Biochemist: The target is a fibronectin type III domain-containing protein from the Bacteroidota/Chlorobiota group: MKKNNKENRLLPPANLCANKGDLEGEVNLQWDAVKNANCYVIQKTNRKSKNAWSHIDIVGEARYTVNGLLPDSKYFFRVAAMNGNCQGEWSEEIEKKI

The starting design is a 90-residue minibinder: SARARRFATLLGRGMEYFRENADEESPEDLRARRRFLARMVDQFRALSPEDRRAVQRYAASYEGFFTPEEAENLEENLRREIRELDRALQ

Computed backbone of the complex, before any changes:
């Protein structure tokens, strides 16, 4: 049985950014790629629903364009890395007004 | 190939993630699962025939996310799940 070392852990994605997209209701998310990640799960919340997080998507790259957000609404986003063994810790939450 | 392995891992981990969270799926969560599956179908169809066969082998053997029968009929199984989601979202 082989031990994993610290370098094999999935760190929380760093530097999550949210920028206005090309179309109304779009937000471009980008974060730093996580070493050993196969993919990333992305979630959002509007905090009016008891801070319940909704799934947005699962992607293989460290970026994603969210569509269909309500105008004049505030959303929070978070991202976690995953690999064949586990899901890592969530990123810092980031707020974006649409 | 590395591309085929990455694709199979993404597909399997994503489907496992949604399966693990199925008990509390809102319509918005169902739409997220549908969006993911639809993209996987599109990407699978865009693979070369060689890569598609490799994905099916990885899905059946090393990833452990699919039975051999599911892996052999991978696109059909994904499309069936999308149809089930569409019915649930009516």
């Amino acid at each position: 049985m082989k031990k994993n070392n610290k370098e094999n852990r999935l760190l929380p994605p760093a530097n999550l950014c949210a920028n206005k997209g090309d179309l109304e209701g779009e937000v471009n998310l980008q974060w730093d790629a996580v070493k050993n990640a196969n993919c990333y799960v992305i979630q959002k919340t509007n905090r009016k629903s008891k801070n319940a997080w909704s799934h947005i998507d699962i992607v293989g790259e460290a970026r994603y364009t969210v569509n269909g957000l309500l105008p004049d609404s505030k959303y929070f986003f978070r991202v976690a890395a995953m690999n064949g063994n586990c899901q890592g810790e969530w990123s810092e939450e980031i707020e974006k007004k649409i | 190939s590395a591309r085929a392995r990455r694709f199979a891992t993404l597909l399997g981990r994503g489907m496992e993630y949604f399966r693990e969270n199925a008990d509390e799926e809102s319509p918005e969560d169902l739409r997220a699962r549908r969006r993911f599956l639809a993209r996987m179908v599109d990407q699978f169809r865009a693979l070369s025939p060689e890569d598609r066969r490799a994905v099916q082998r990885y899905a059946a053997s090393y990833e452990g996310f699919f039975t051999p029968e599911e892996a052999e009929n991978l696109e059909e199984n994904l499309r069936r799940e999308i149809r089930e989601l569409d019915r649930a979202l009516q």

Where do they meet?

Structural biologist: Binder helices 1 and 2 cover target strands bearing V41, H55, I56, I58 and M82, with N38, K44, D57 and the N83–G84 loop nearby. Every structure, gain, loss and neutral effect here is a computational estimate rather than a measurement. Each trial mutates the binder and is compared with the template, the best design so far.

Biochemist: Can I order N21->S, A32->S and F36->W together without worrying about losing binding?

Structural biologist: No, predicted binding drops sharply, and no reliable pose emerges. N21 in helix 1 grazes target H55. In helix 2, A32 rests on target H55 and I56, and F36 on I58. Added polarity or bulk could disturb that fit, but no mutation can be singled out.

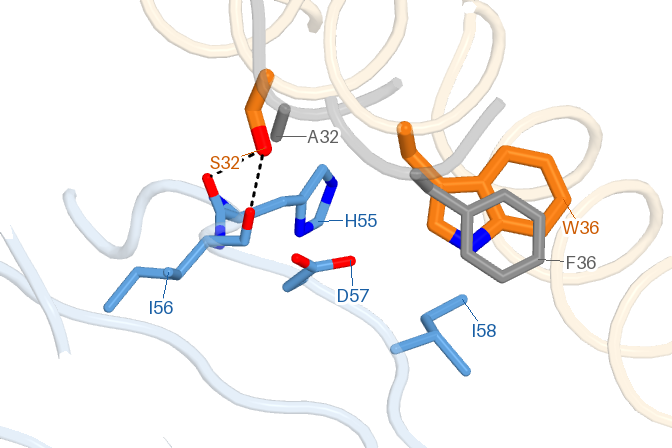
A32->S and F36->W near target H55, I56 and I58, with old side chains gray, new ones orange and target residues blue. Here and below, any dashes link polar atoms that lie close in one sampled model; the text counts only contacts that most of the models share.

Biochemist: Does F18->E bring stronger binding than the template's?

Structural biologist: No, modelled binding weakens greatly. F18 in helix 1 lies against target H55 and I58, whereas the variant has no dependable placement. A carboxylate probably makes a poor cover for that greasy isoleucine.

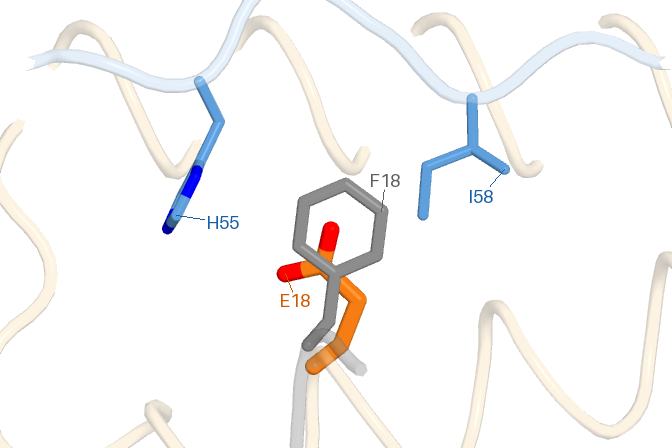
F18->E beside target H55 and I58, overlaid on the template's pose.

Biochemist: Does Y17->H raise, lower or preserve binding?

Structural biologist: It lowers predicted binding severely, leaving the pose uncertain. Y17 in helix 1 touches target V41, H55, I58 and M82, and hydrogen-bonds to Q43 and H55. In this template, the shorter histidine may not span that network.

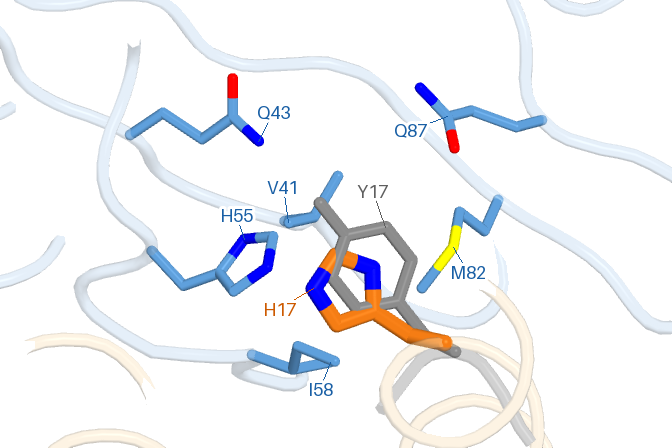
Y17->H near target V41, Q43, H55, I58 and M82, overlaid on the template's pose.

Biochemist: Should F36->Y be considered a gain-of-binding variant?

Structural biologist: No, it is predicted to be about neutral. Both rings sit on target I58, and the hydroxyl adds no bond to the target. The template stays.

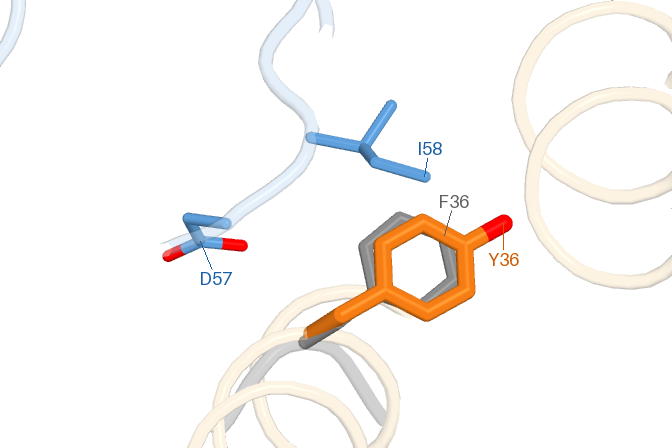
F36->Y beside target D57 and I58.

Biochemist: Compared with the template, has the F36->L version improved binding?

Structural biologist: No, computed binding declines steeply, with no convincing pose. Leucine is hydrophobic too, so target I58 seems to need the broad, flat face that phenylalanine and tyrosine share.

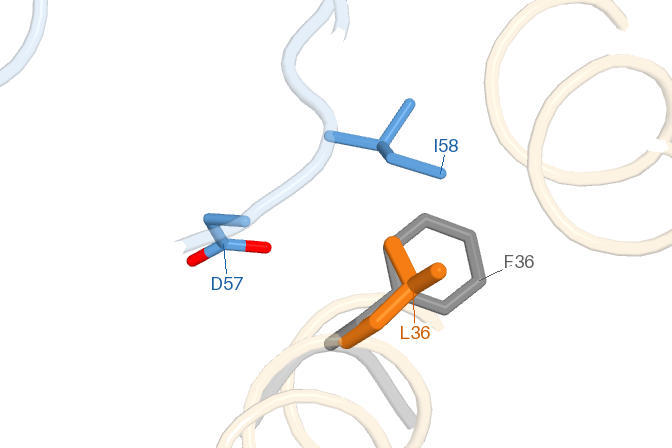
F36->L beside target D57 and I58, overlaid on the template's pose.

Biochemist: Can I order R13->E, Y17->H and E28->D without losing binding?

Structural biologist: Yes, predicted binding improves, and this becomes the template. In helix 1, R13 lay on target C39, M82 and G84 and bonded to the N83 backbone. E13 instead hydrogen-bonds to target N38 and the G84 backbone, whose amide groups suit a carboxylate. H17 gives up the bond to target Q43 but keeps the one to H55, and still touches V41, I58 and M82. In helix 2, D28 retains the salt bridge to target K44, and D29 gains a bond to the H55 side chain. Since Y17->H alone fares badly, its effect evidently depends on the accompanying mutations.

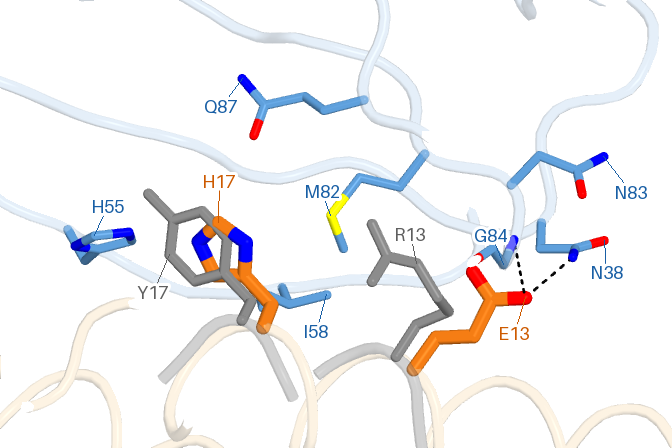
Y17->H and R13->E near target N38, H55, I58, M82 and G84.

Biochemist: Does E63->P give stronger binding?

Structural biologist: Yes, stronger binding is predicted, and the proline carries forward. Neither residue at this binder loop position touches the target steadily, so contacts don't explain the gain. Proline may stiffen the loop.

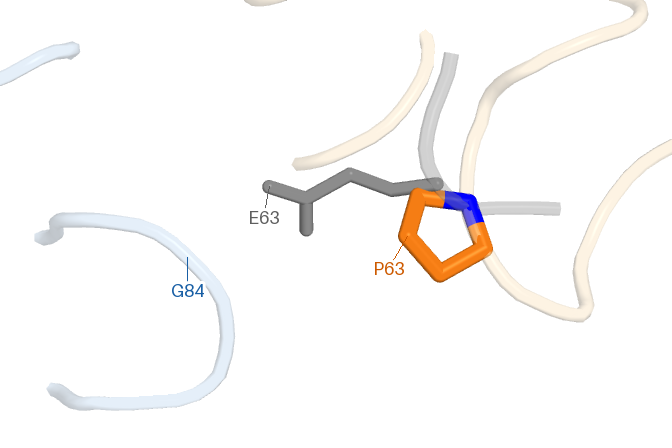
E63->P with target G84.

Biochemist: Does G14->A raise, lower or preserve binding?

Structural biologist: It lowers modelled binding greatly. G14 in helix 1 only brushes target I58, while alanine presses on it. Meanwhile, binder H17 loses its bond to target H55, D28 its salt bridge to K44, and D29 its contact with S54. The extra methyl probably props the surfaces apart.

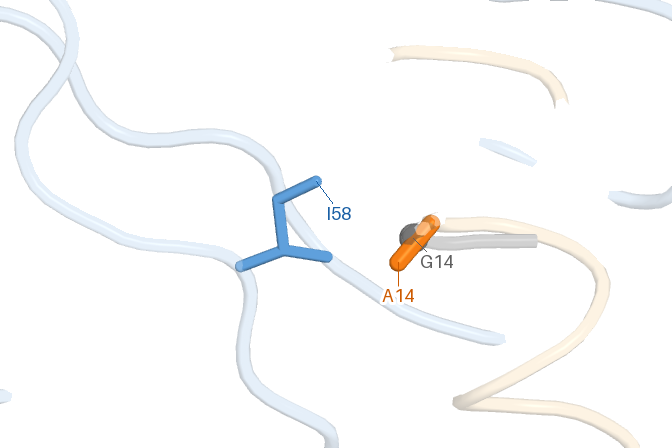
G14->A beside target I58.

Biochemist: Is T9->I with E20->Q, E24->P and E84->A a gain-of-binding variant?

Structural biologist: Yes, it gains predicted binding and becomes the template. I9 in helix 1 sits against target N38, as threonine did, with more nonpolar surface. Q20, in the same helix, loses a faint contact with target K2. Binder positions 24, in a loop, and 84, in helix 5, make no steady contact before or after. D28 gains a hydrogen bond to target S54, while E13 slips off C39 and D29 off S54. The credit belongs to the set.

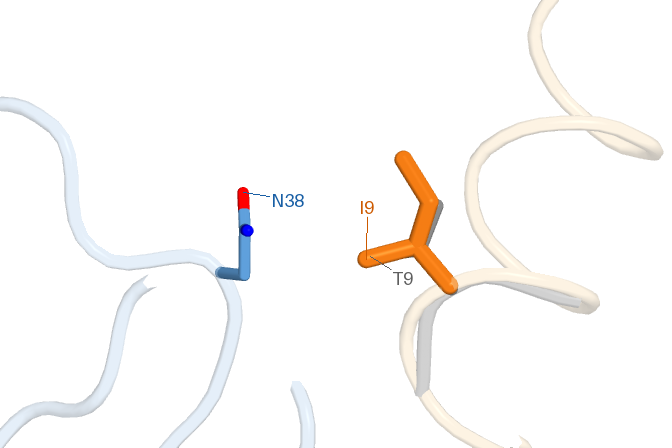
T9->I beside target N38.

Biochemist: Has the D28->E version improved binding over the template?

Structural biologist: No, computed binding is on a par, so D28 stays. Glutamate loses the hydrogen bond to target S54 but keeps the K44 salt bridge, suggesting that either acid serves. That hints that R13->E is what makes H17 workable, though the template has since changed.

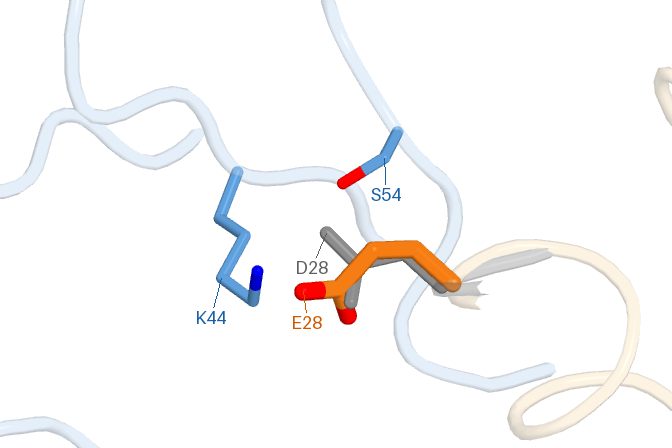
D28->E beside target K44 and S54.

Biochemist: Can I order E13->R, F18->Y, D28->R and R35->K without losing binding?

Structural biologist: No, expect a large drop, with no settled pose. Arginines replace the acid bonded to target N38 and G84 and the acid paired with K44, where repulsion is plausible. Y18 adds a hydroxyl to the ring on target H55 and I58, and K35 in helix 2 replaces the arginine bonded to the I56 backbone. Their separate effects are unknown.

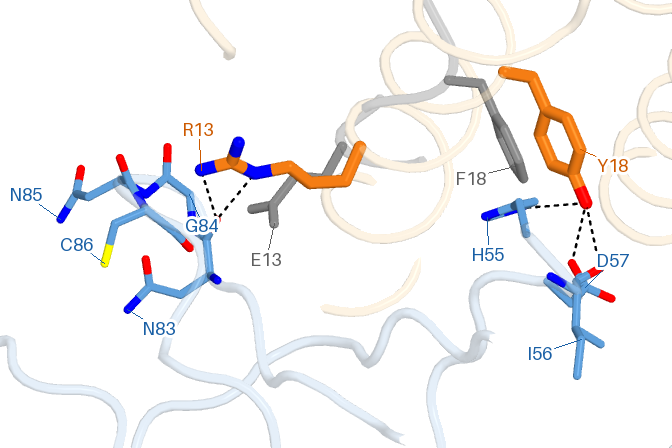
E13->R and F18->Y near target H55, I56, N83 and G84.

Biochemist: Do I9->H, D29->E and F36->V together strengthen binding?

Structural biologist: No, predicted binding is far weaker and the pose unresolved. I9 touches target N38, D29 bonds to both backbone and side chain of H55, and F36 covers I58. Losing the ring could suffice, given F36->L, though a longer acid might also misalign the H55 bonds.

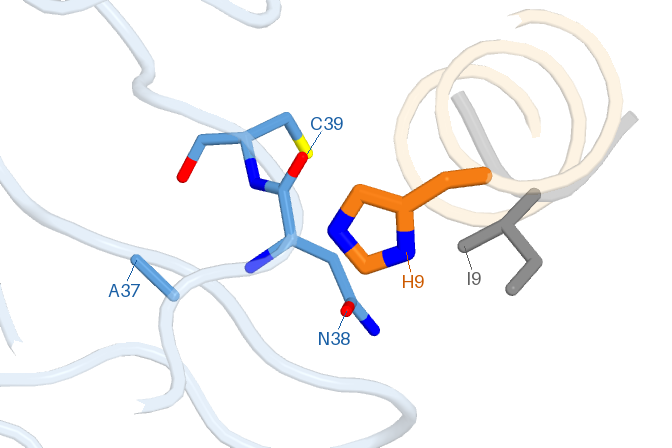
I9->H near target N38 and C39, overlaid on the template's pose.

Biochemist: Do F18->N, D29->A and R35->Y raise, lower or preserve binding?

Structural biologist: They lower predicted binding drastically, and no trustworthy pose remains. N18 removes a ring from target H55 and I58, alanine cannot make D29's side-chain bonds to H55, and Y35 replaces the arginine bonded to the I56 backbone. Any of these could contribute.

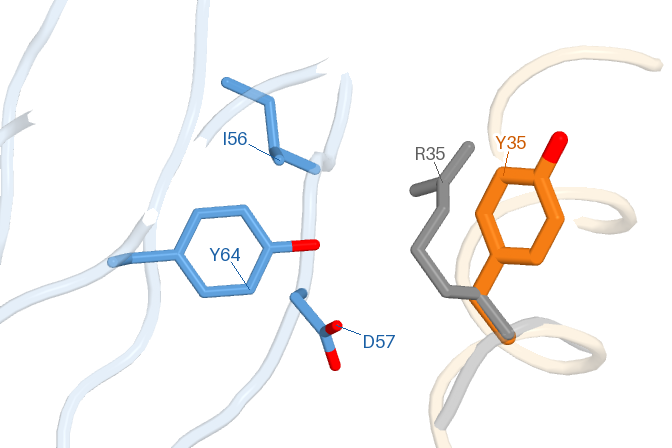
R35->Y near target I56, D57 and Y64, overlaid on the template's pose.

Biochemist: Should D28->S with D29->N, F36->Y and R39->D count as a gain of binding?

Structural biologist: No, the modelled loss is large, with no clear pose. The acids facing target K44 and H55 become neutral. Binder R39 in helix 2, which pairs with target D57 and bonds to the I58 backbone, becomes an acid that may repel D57. F36->Y is tolerated alone in the starting design, so I suspect the charge changes.

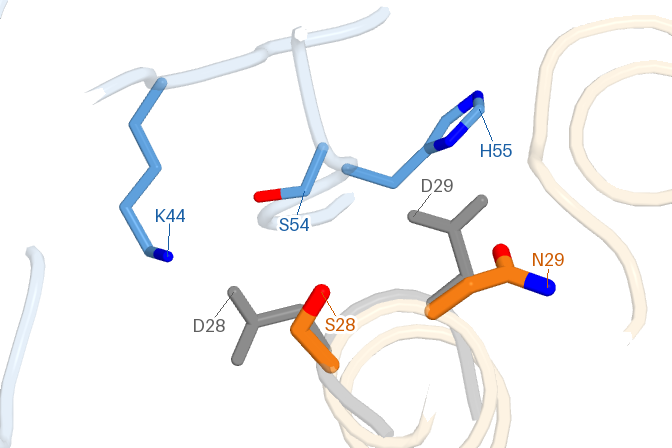
D28->S and D29->N near target K44, S54 and H55, overlaid on the template's pose.

Biochemist: Has F18->N on its own improved binding?

Structural biologist: No, computed binding falls far below the template's, without a credible pose. Uncharged asparagine fares like glutamate, so the likely problem is losing a large nonpolar face against target H55 and I58.

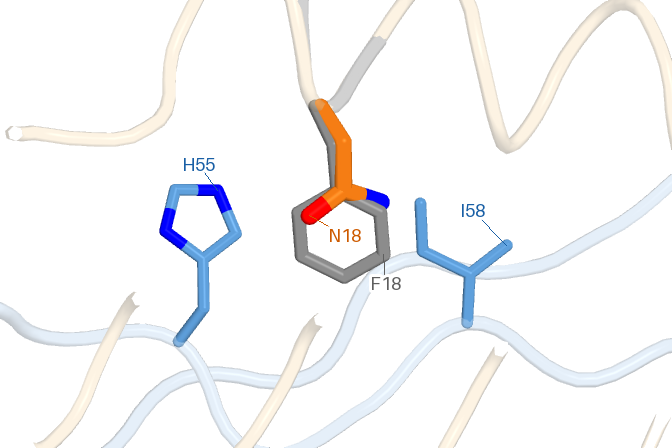
F18->N beside target H55 and I58, overlaid on the template's pose.

Biochemist: Can I order I9->F, R35->K, F36->L and R39->E without losing binding?

Structural biologist: No, binding is expected to drop heavily, and placement is uncertain. F9 adds bulk by target N38, K35 lacks the guanidinium that reaches the I56 backbone, and E39 puts like charge opposite D57. L36, already poor alone against target I58, could account for the result.

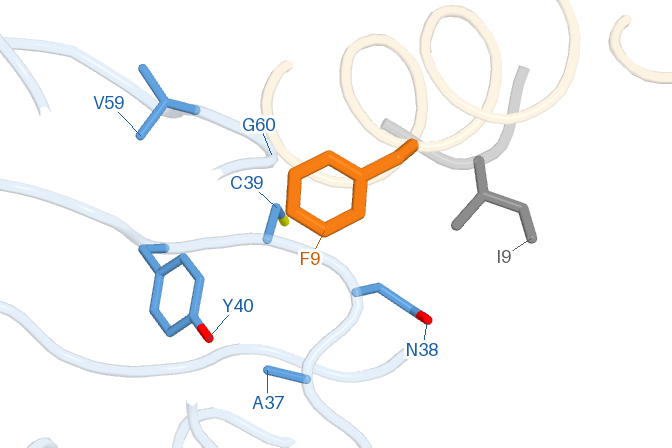
I9->F near target N38, C39 and V59, overlaid on the template's pose.

Biochemist: Which design is best overall?

Structural biologist: The one carrying T9->I, R13->E, Y17->H, E20->Q, E24->P, E28->D, E63->P and E84->A. Its interface is modelled with confidence, and its predicted binding is far better than at the start. Its sequence is: SARARRFAILLGEGMEHFRQNADPESPDDLRARRRFLARMVDQFRALSPEDRRAVQRYAASYPGFFTPEEAENLEENLRREIRALDRALQ

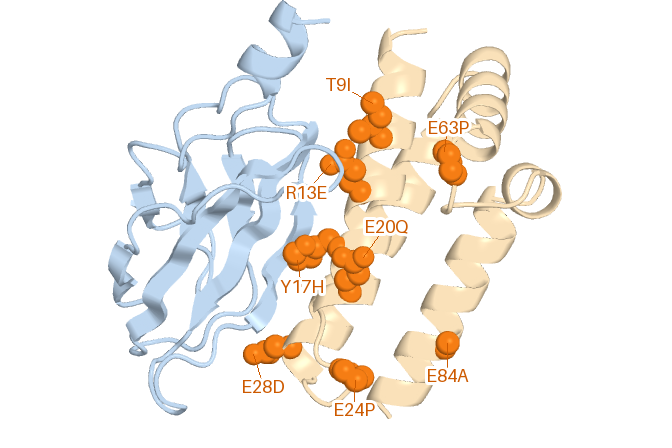
The whole final complex, with the target pale blue, the binder pale orange and side chains that differ from the start as orange spheres.

Biochemist: What does this target want from a binder?

Structural biologist: The predictions favor a close fit around target I58: phenylalanine at binder position 18, phenylalanine or tyrosine at 36, and glycine at 14. They favor H17 over target V41, I58 and M82 when accompanied by E13, which reaches N38 and G84, and an acid at 28 facing K44. Proline helps at binder position 63, away from the interface.

The best model also holds target H55 with D29, the I56 backbone with R35, and D57 with R39, though those three are only ever mutated alongside others. The predictions argue against small polar or acidic residues at 18, leucine at 36, even a methyl at 14 and H17 introduced alone. More tentatively, they disfavor like charges opposite target K44 and D57.